Reshaping an antibody against a stress-response A/B barrel protein

The surface covered by this antibody Fv was a largely helical patch of a stress-response A/B barrel domain-containing protein, together with the loop that followed the helix. It mixed exposed hydrophobic side chains with charged and small polar ones. All structures and binding outcomes described here were computed predictions, not measurements.

Target sequence: MIRHVVTFTLADPSPEKRAEQALFVASQLRSLVGVVHEIIALDVVTDVNATPGNAHVALISDYEDQAALDRYQVHPDHVRVSSSIKPFFAARAAIDFEV

Starting design: VH: EVQLQQSGPELVQPGASVKISCKTSGYTVIDPEIHWVKQSHGKSLEWIGGIDTEDGDTSYKQSFKDKATLTVDKSSSTAYMELNSLTSEDSAVYYCATFMFIYWGQGTLVTVSA VL: DILLTQSPAILSVSPGERVSFSCRASQSVKVRLHWFQQRINGSPRLLIEYAQFRISGIPSRFSGSGSGTDFTLTINSVESEDIADYYCQQSYSEPYTFGSGTKLEIK

The predicted pose of the binder on its target:
């Protein structure tokens, strides 16, 4: 099983605007559950401490194998969601590992 | 802070039309849908329809297609719902909502007097 | 149209009790089921989206579960501020529909 973890740093300098954007980003990512069947598990979390240098949103998701993760990434609904949230990011980092 | 400010209450006669406004402020411009919801006295919520604020594309519940017209003015960040040919059955509180129903307006009471 | 049936119509509980709200859909909505709170004279407030995800700022005593046709909202320990009507709503198929609501009362 592959765990896919992605962190997002939001570009807006305003903490209030970032908090609202984080709500949108989380909702868009959550909308994939039950639609993209390759997703075994998905959680979306937001940073609670506002520590300088922390990312603002994290996606934590599981897939059967690498092939399932690859199908997820090209899935039309994932492409649509990715496009809708991408304008808010200053940075995105990902790590994939076996669990 | 995101706010949806709706126009004030309306007291109207049967057969008239009313246009309700929903002005959004305080959120980052994204391509959000604005949804409209009816709540009749003592009843649950009823989805009327939605409008895409970027291209003006609309969707309606079938029962509202001849009753409601949704529009948006991007320059003022204001969405509108016009209700035509009002009857007593149209008396309700009407809400606008956005960001997948995370943010709601305060509601607009429409009363159609006999 | 997808009918959402909420039960019971009224829940009357004491502060600190655990309470559960039921929502049943007439056909599968997968996980596209959301829960709202509406206090007297207030606008609806989204509590839970996509069956299980609590909206930021909603107290941890609220939780949601279910998929397909059967869904549950739970308040682990009811507080007086929770006096409200609770609605489920589906976004699986247009027209989006709401349940008839469950009123929460405190004894």

Binder residues carry H: for the heavy chain or L: for the light chain, and unprefixed residues belong to the target. Numbering is sequential along each chain and follows no antibody scheme.

Round 1 looked at H:F99L/L:V31A/L:F53Y, and the predicted call was greatly enhanced binding. In CDR-H3, H:Phe99 had only grazed Glu20, whereas the smaller leucine settled against Leu23 and Phe24. In CDR-L2, L:Tyr53 kept the old ring's contacts with Arg30 and Val33 and added packing and a backbone hydrogen bond at Leu42. L:Ala31 largely let go of Val33, while H:Asp31 reached Phe24 and H:Ile102 reached Leu23. Better hydrophobic fit and the new hydroxyl plausibly both helped. This became the running best.

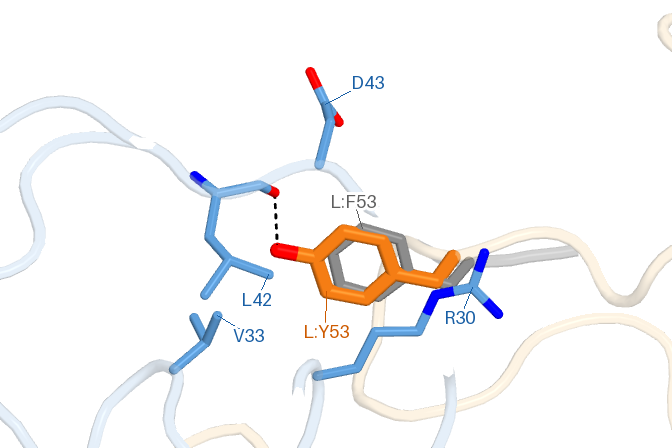
L:F53Y beside Arg30, Val33 and Leu42, with the old side chain gray, the new one orange and target residues blue. In every panel, a dashed line is a polar contact in that particular model; the text follows the consensus of the predictions, so the two can differ.

In round 2 the binder was modified through H:G26R/H:M100K, and its predicted affinity rose. H:Gly26 in CDR-H1 had scarcely met the target, but arginine formed a salt bridge with Glu20. H:Met100 had rested on Phe24; lysine, a long hydrocarbon stem with a charged tip, kept that contact, touched Ser27 and hydrogen-bonded to Gln28. Glu20 also exchanged H:Val2 for H:Tyr103 as a packing partner. Both replacements were carried forward.

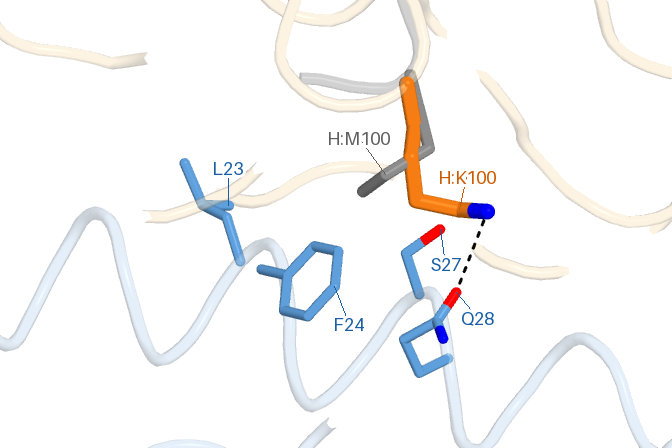
H:M100K beside Phe24, Ser27 and Gln28.

Round 3, H:I102V/L:E49Y, was annotated as a far worse predicted binder. The framework residue L:Glu49 had hydrogen-bonded to Ser27 and formed a salt bridge with Arg30, and H:Ile102 had leaned on Leu23. The variant could not be placed reliably, so lost charge pairing and a shorter hydrophobic reach were only possible explanations.

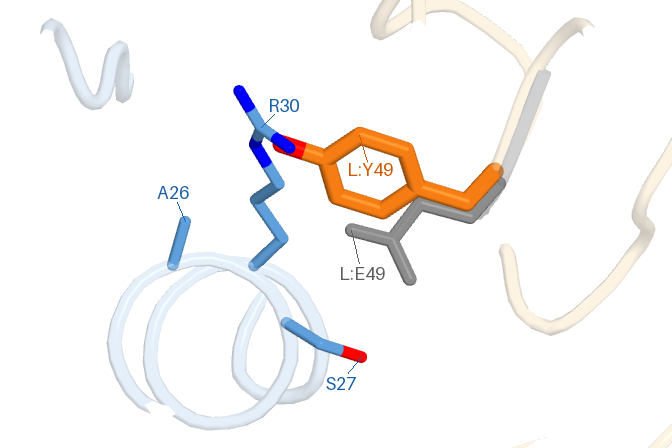
L:E49Y overlaid on the earlier pose, near Ala26, Ser27 and Arg30.

Round 4 examined H:Y27L/H:Y103Q/L:E49G, and the prediction was sharply reduced binding. Both tyrosines had lain against Glu20, and glycine left no side chain to pair with Arg30. No dependable pose emerged. A second setback involving L:Glu49 suggested, without proving, that its carboxylate mattered.

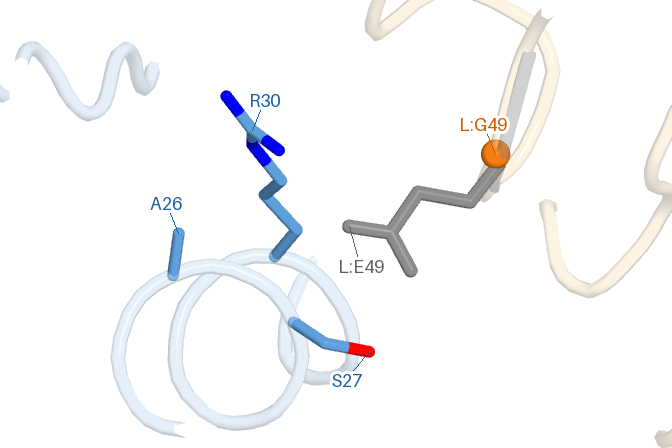
L:E49G overlaid on the earlier pose, near Ala26, Ser27 and Arg30.

Round 5 altered the binder through H:L99V/L:R32Q, and its computed affinity fell steeply. H:Leu99 had touched Leu23, and L:Arg32 in CDR-L1 had hydrogen-bonded to the Ser31 backbone. Valine may have been too short to reach Leu23, but the new pose was too uncertain to tell.

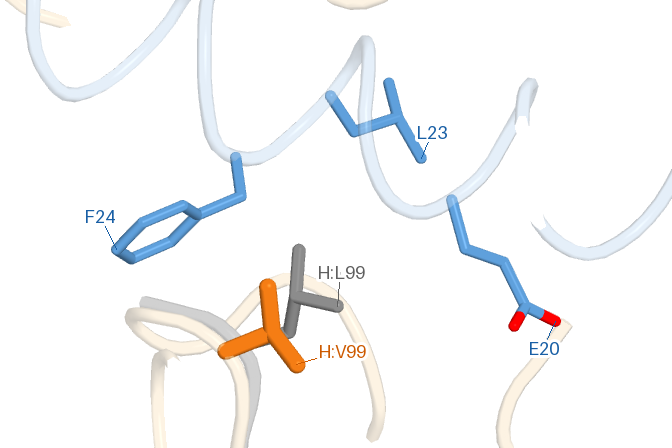
H:L99V overlaid on the earlier pose, near Glu20, Leu23 and Phe24.

For round 6, H:L99V/L:Y53T, the prediction read: probably a much worse binder. Valine again shortened H:Leu99, while threonine removed the ring that had spanned Arg30, Val33 and Leu42. Threonine's hydroxyl sits close to the main chain and was unlikely to reach the Leu42 backbone, though there was no trustworthy pose to check.

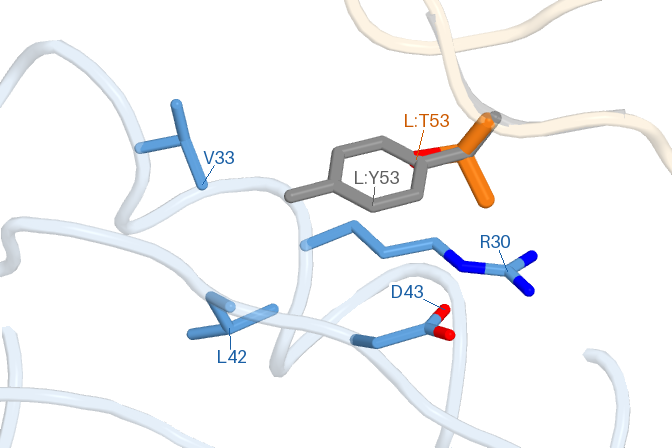
L:Y53T overlaid on the earlier pose, near Arg30, Val33 and Leu42.

Round 7 tried H:I30H/H:K100W/L:S56A, and the predicted call was much weaker binding. H:Ile30 had nestled among Glu20, Gln21 and Phe24, and H:Lys100 had bonded to Gln28, whereas L:Ser56 had only brushed Leu23. The variant's placement was unresolved, but rigid rings may have fitted poorly at the two heavy-chain sites. The round 2 design remained the running best.

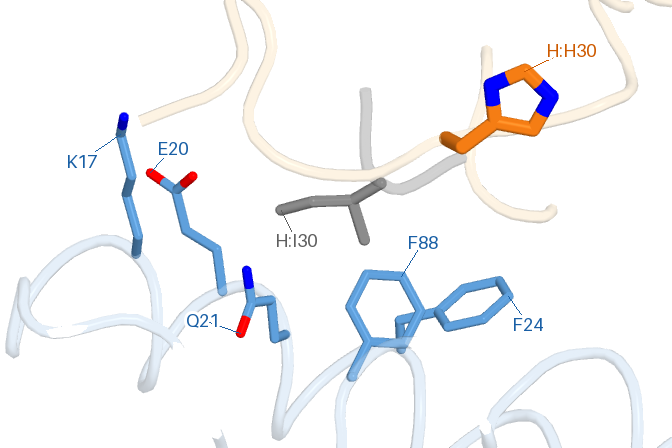
H:I30H beside Glu20, Gln21, Phe24 and Phe88.

It was through H:Y103H/L:R32H that round 8 modified the binder, and its predicted affinity rose. H:His103 hydrogen-bonded to Glu20, where tyrosine had only packed. L:His32 kept the bond to the Ser31 backbone, added contact with Val35 and removed a positive charge from beside Arg80, probably easing repulsion. L:Lys30 also reached Val35 and L:Tyr50 reached Ser27, while H:Arg26 left Glu20 and paired with Glu16. This became the running best.

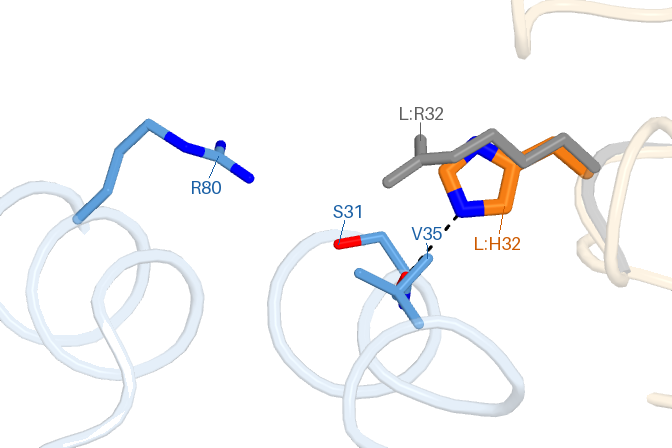
L:R32H beside Ser31, Val35 and Arg80.

Round 9, H:Y27M/L:Y50D/L:Y53H, was marked as a far poorer predicted binder. H:Tyr27 had rested on Glu20, L:Tyr50 had covered Ser27, Arg30 and Ser31, and L:Tyr53 had extended that cover to Val33 and Leu42. No reliable pose was found; losing so much aromatic surface was a plausible cause.

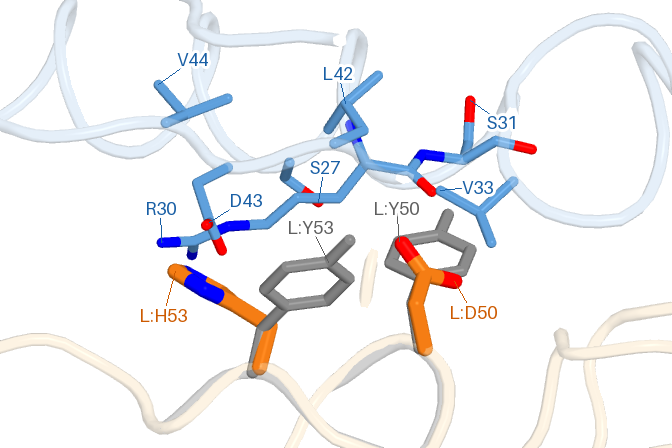
L:Y50D/L:Y53H overlaid on the earlier pose, near Ser27, Arg30, Ser31, Val33 and Leu42.

Round 10 looked at H:Y27R/L:K30N, and modelled binding was greatly reduced. Arginine gave up the tyrosine's packing on Glu20 and only skimmed Lys17, while asparagine traded the lysine's contact with Val35 for a faint one with Gly34. The pose shifted, and H:Lys100, L:His32 and L:Tyr50 lost Phe24, Val35 and Ser27, respectively. The damage thus seemed to spread beyond the replaced residues.

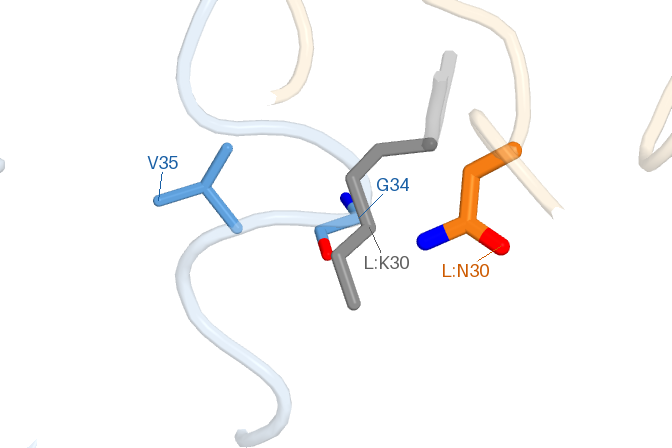
L:K30N beside Gly34 and Val35.

Round 11 changed the binder through H:I30T/L:A31N/L:Y53F, and its expected affinity fell. H:Thr30 kept the isoleucine's neighbors, and L:Asn31 even gained hydrogen bonds to the Arg30 and Val33 backbones. L:Phe53 kept its packing but lost the bond to Leu42. That loss, or a more polar residue against Phe24 and Phe88, may have outweighed the gains. New hydrogen bonds need not help, since polar groups give up water to form them.

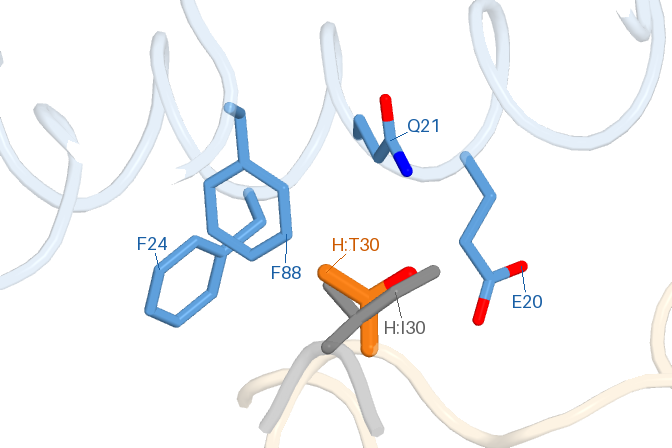
H:I30T beside Glu20, Gln21, Phe24 and Phe88.

For round 12, H:R26G/H:F101G/L:Y53F, the computed verdict was probably a far worse binder. The Glu16 salt bridge and Leu42 hydrogen bond disappeared, as did packing of H:Leu99 on Leu23, H:Lys100 on Phe24 and L:Lys30 on Val35. Neither H:Phe101 nor its replacement steadily touched the target, but glycine may have loosened CDR-H3 and unseated its neighbors.

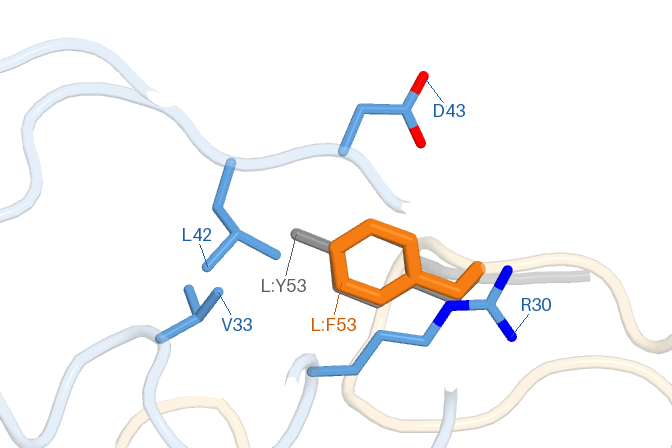
L:Y53F beside Arg30, Val33 and Leu42.

Round 13 examined H:L99I/H:K100R/H:I102H, and the predicted call was much weaker binding. H:Ile99 met Glu20 instead of Leu23 and Phe24. H:Arg100 bonded to Ser27 but lacked the lysine's contacts with Phe24 and Gln28, and H:His102 kept touching Leu23 with a more polar side chain. Even conservative-looking replacements apparently drew CDR-H3 off the hydrophobic patch.

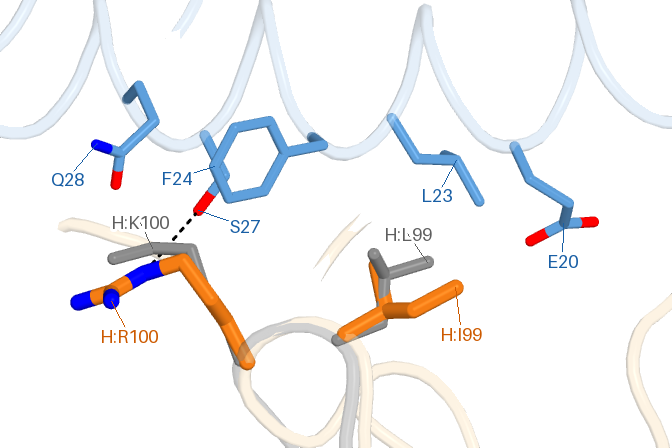
H:L99I/H:K100R beside Glu20, Leu23, Phe24, Ser27 and Gln28.

In round 14 the binder was modified through L:Y50D/L:R54G, and its predicted affinity dropped sharply. L:Tyr50 had lain across Ser27, Arg30 and Ser31, while L:Arg54 had hardly touched Arg30. As in round 9, the pose was uncertain, and the repetition suggested that aspartate could not stand in for the ring, even near a positive target residue.

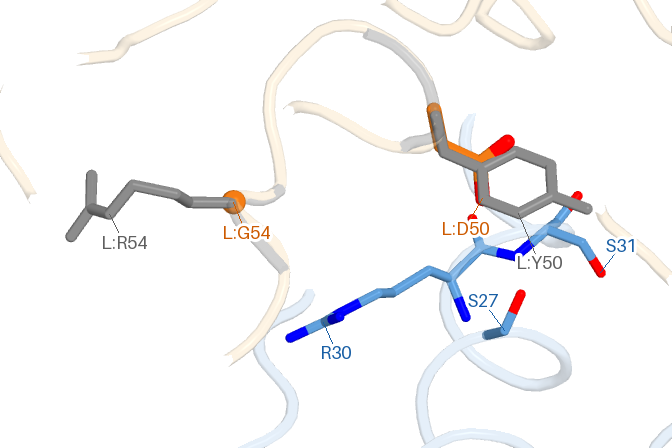
L:Y50D/L:R54G overlaid on the earlier pose, near Ser27, Arg30 and Ser31.

Round 15, H:I30P/H:L99F/L:A31K, was annotated as a much worse predicted binder. Proline retained the isoleucine's partners and L:Lys31 packed against Val33, but H:Phe99 lost Leu23 and only grazed Phe24. H:Lys100 also left Phe24, and L:Tyr50 left Ser27. Together with round 1, this suggested that phenylalanine fitted the patch less well than leucine.

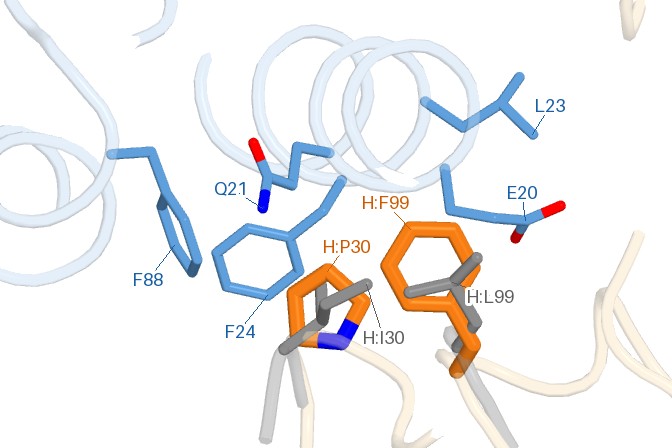
H:I30P/H:L99F beside Glu20, Gln21, Leu23, Phe24 and Phe88.

Round 16 tried H:I30L/H:K100R, and the prediction was greatly reduced binding. H:Ile30 had touched Glu20, Gln21, Phe24 and Phe88, and H:Lys100 had engaged Phe24, Ser27 and Gln28. The replacements preserved hydrophobicity and charge, so shape probably mattered, although no dependable pose showed how.

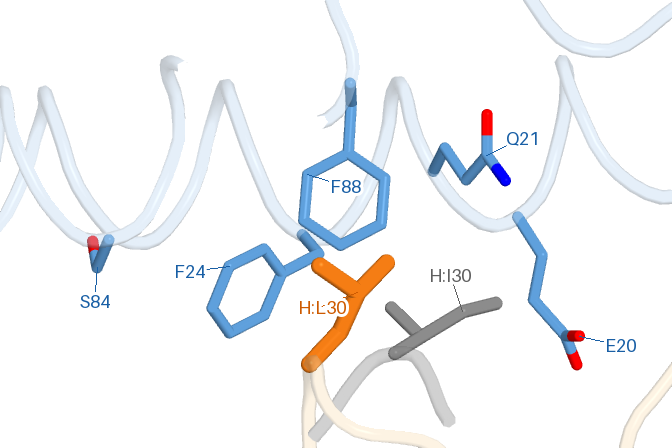
H:I30L beside Glu20, Gln21, Phe24 and Phe88.

The best design overall was that of round 8, predicted to bind far better than the start. It carried H:G26R/H:F99L/H:M100K/H:Y103H and L:V31A/L:R32H/L:F53Y.

Final design: VH: EVQLQQSGPELVQPGASVKISCKTSRYTVIDPEIHWVKQSHGKSLEWIGGIDTEDGDTSYKQSFKDKATLTVDKSSSTAYMELNSLTSEDSAVYYCATLKFIHWGQGTLVTVSA VL: DILLTQSPAILSVSPGERVSFSCRASQSVKAHLHWFQQRINGSPRLLIEYAQYRISGIPSRFSGSGSGTDFTLTINSVESEDIADYYCQQSYSEPYTFGSGTKLEIK

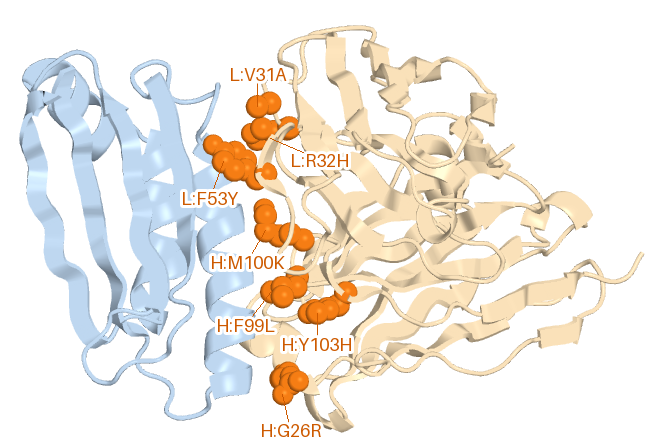
The final complex, with the target pale blue, the binder pale orange and side chains that differ from the start as orange spheres.

No replacement was tried alone, so preferences at single positions remained inferences. On the heavy chain, the predictions favored closely fitting aliphatic side chains over Leu23, Phe24 and Phe88, supplied by H:Ile30, H:Leu99 and H:Ile102, with H:Lys100 stretching from Phe24 to Gln28. At the acidic end of the helix they favored H:Arg26 by Glu16, and the H:Tyr27 ring and H:His103 hydrogen bond at Glu20.

On the light chain, they favored surrounding Arg30 with the acidic L:Glu49 and the rings of L:Tyr50 and L:Tyr53, the latter bonding to the Leu42 backbone, while L:Lys30 and L:His32 covered Val35. They argued against removing that acid, those rings or that hydroxyl, against positive charge beside Arg80, and against changing side-chain size or branching around Phe24, even between chemically similar residues.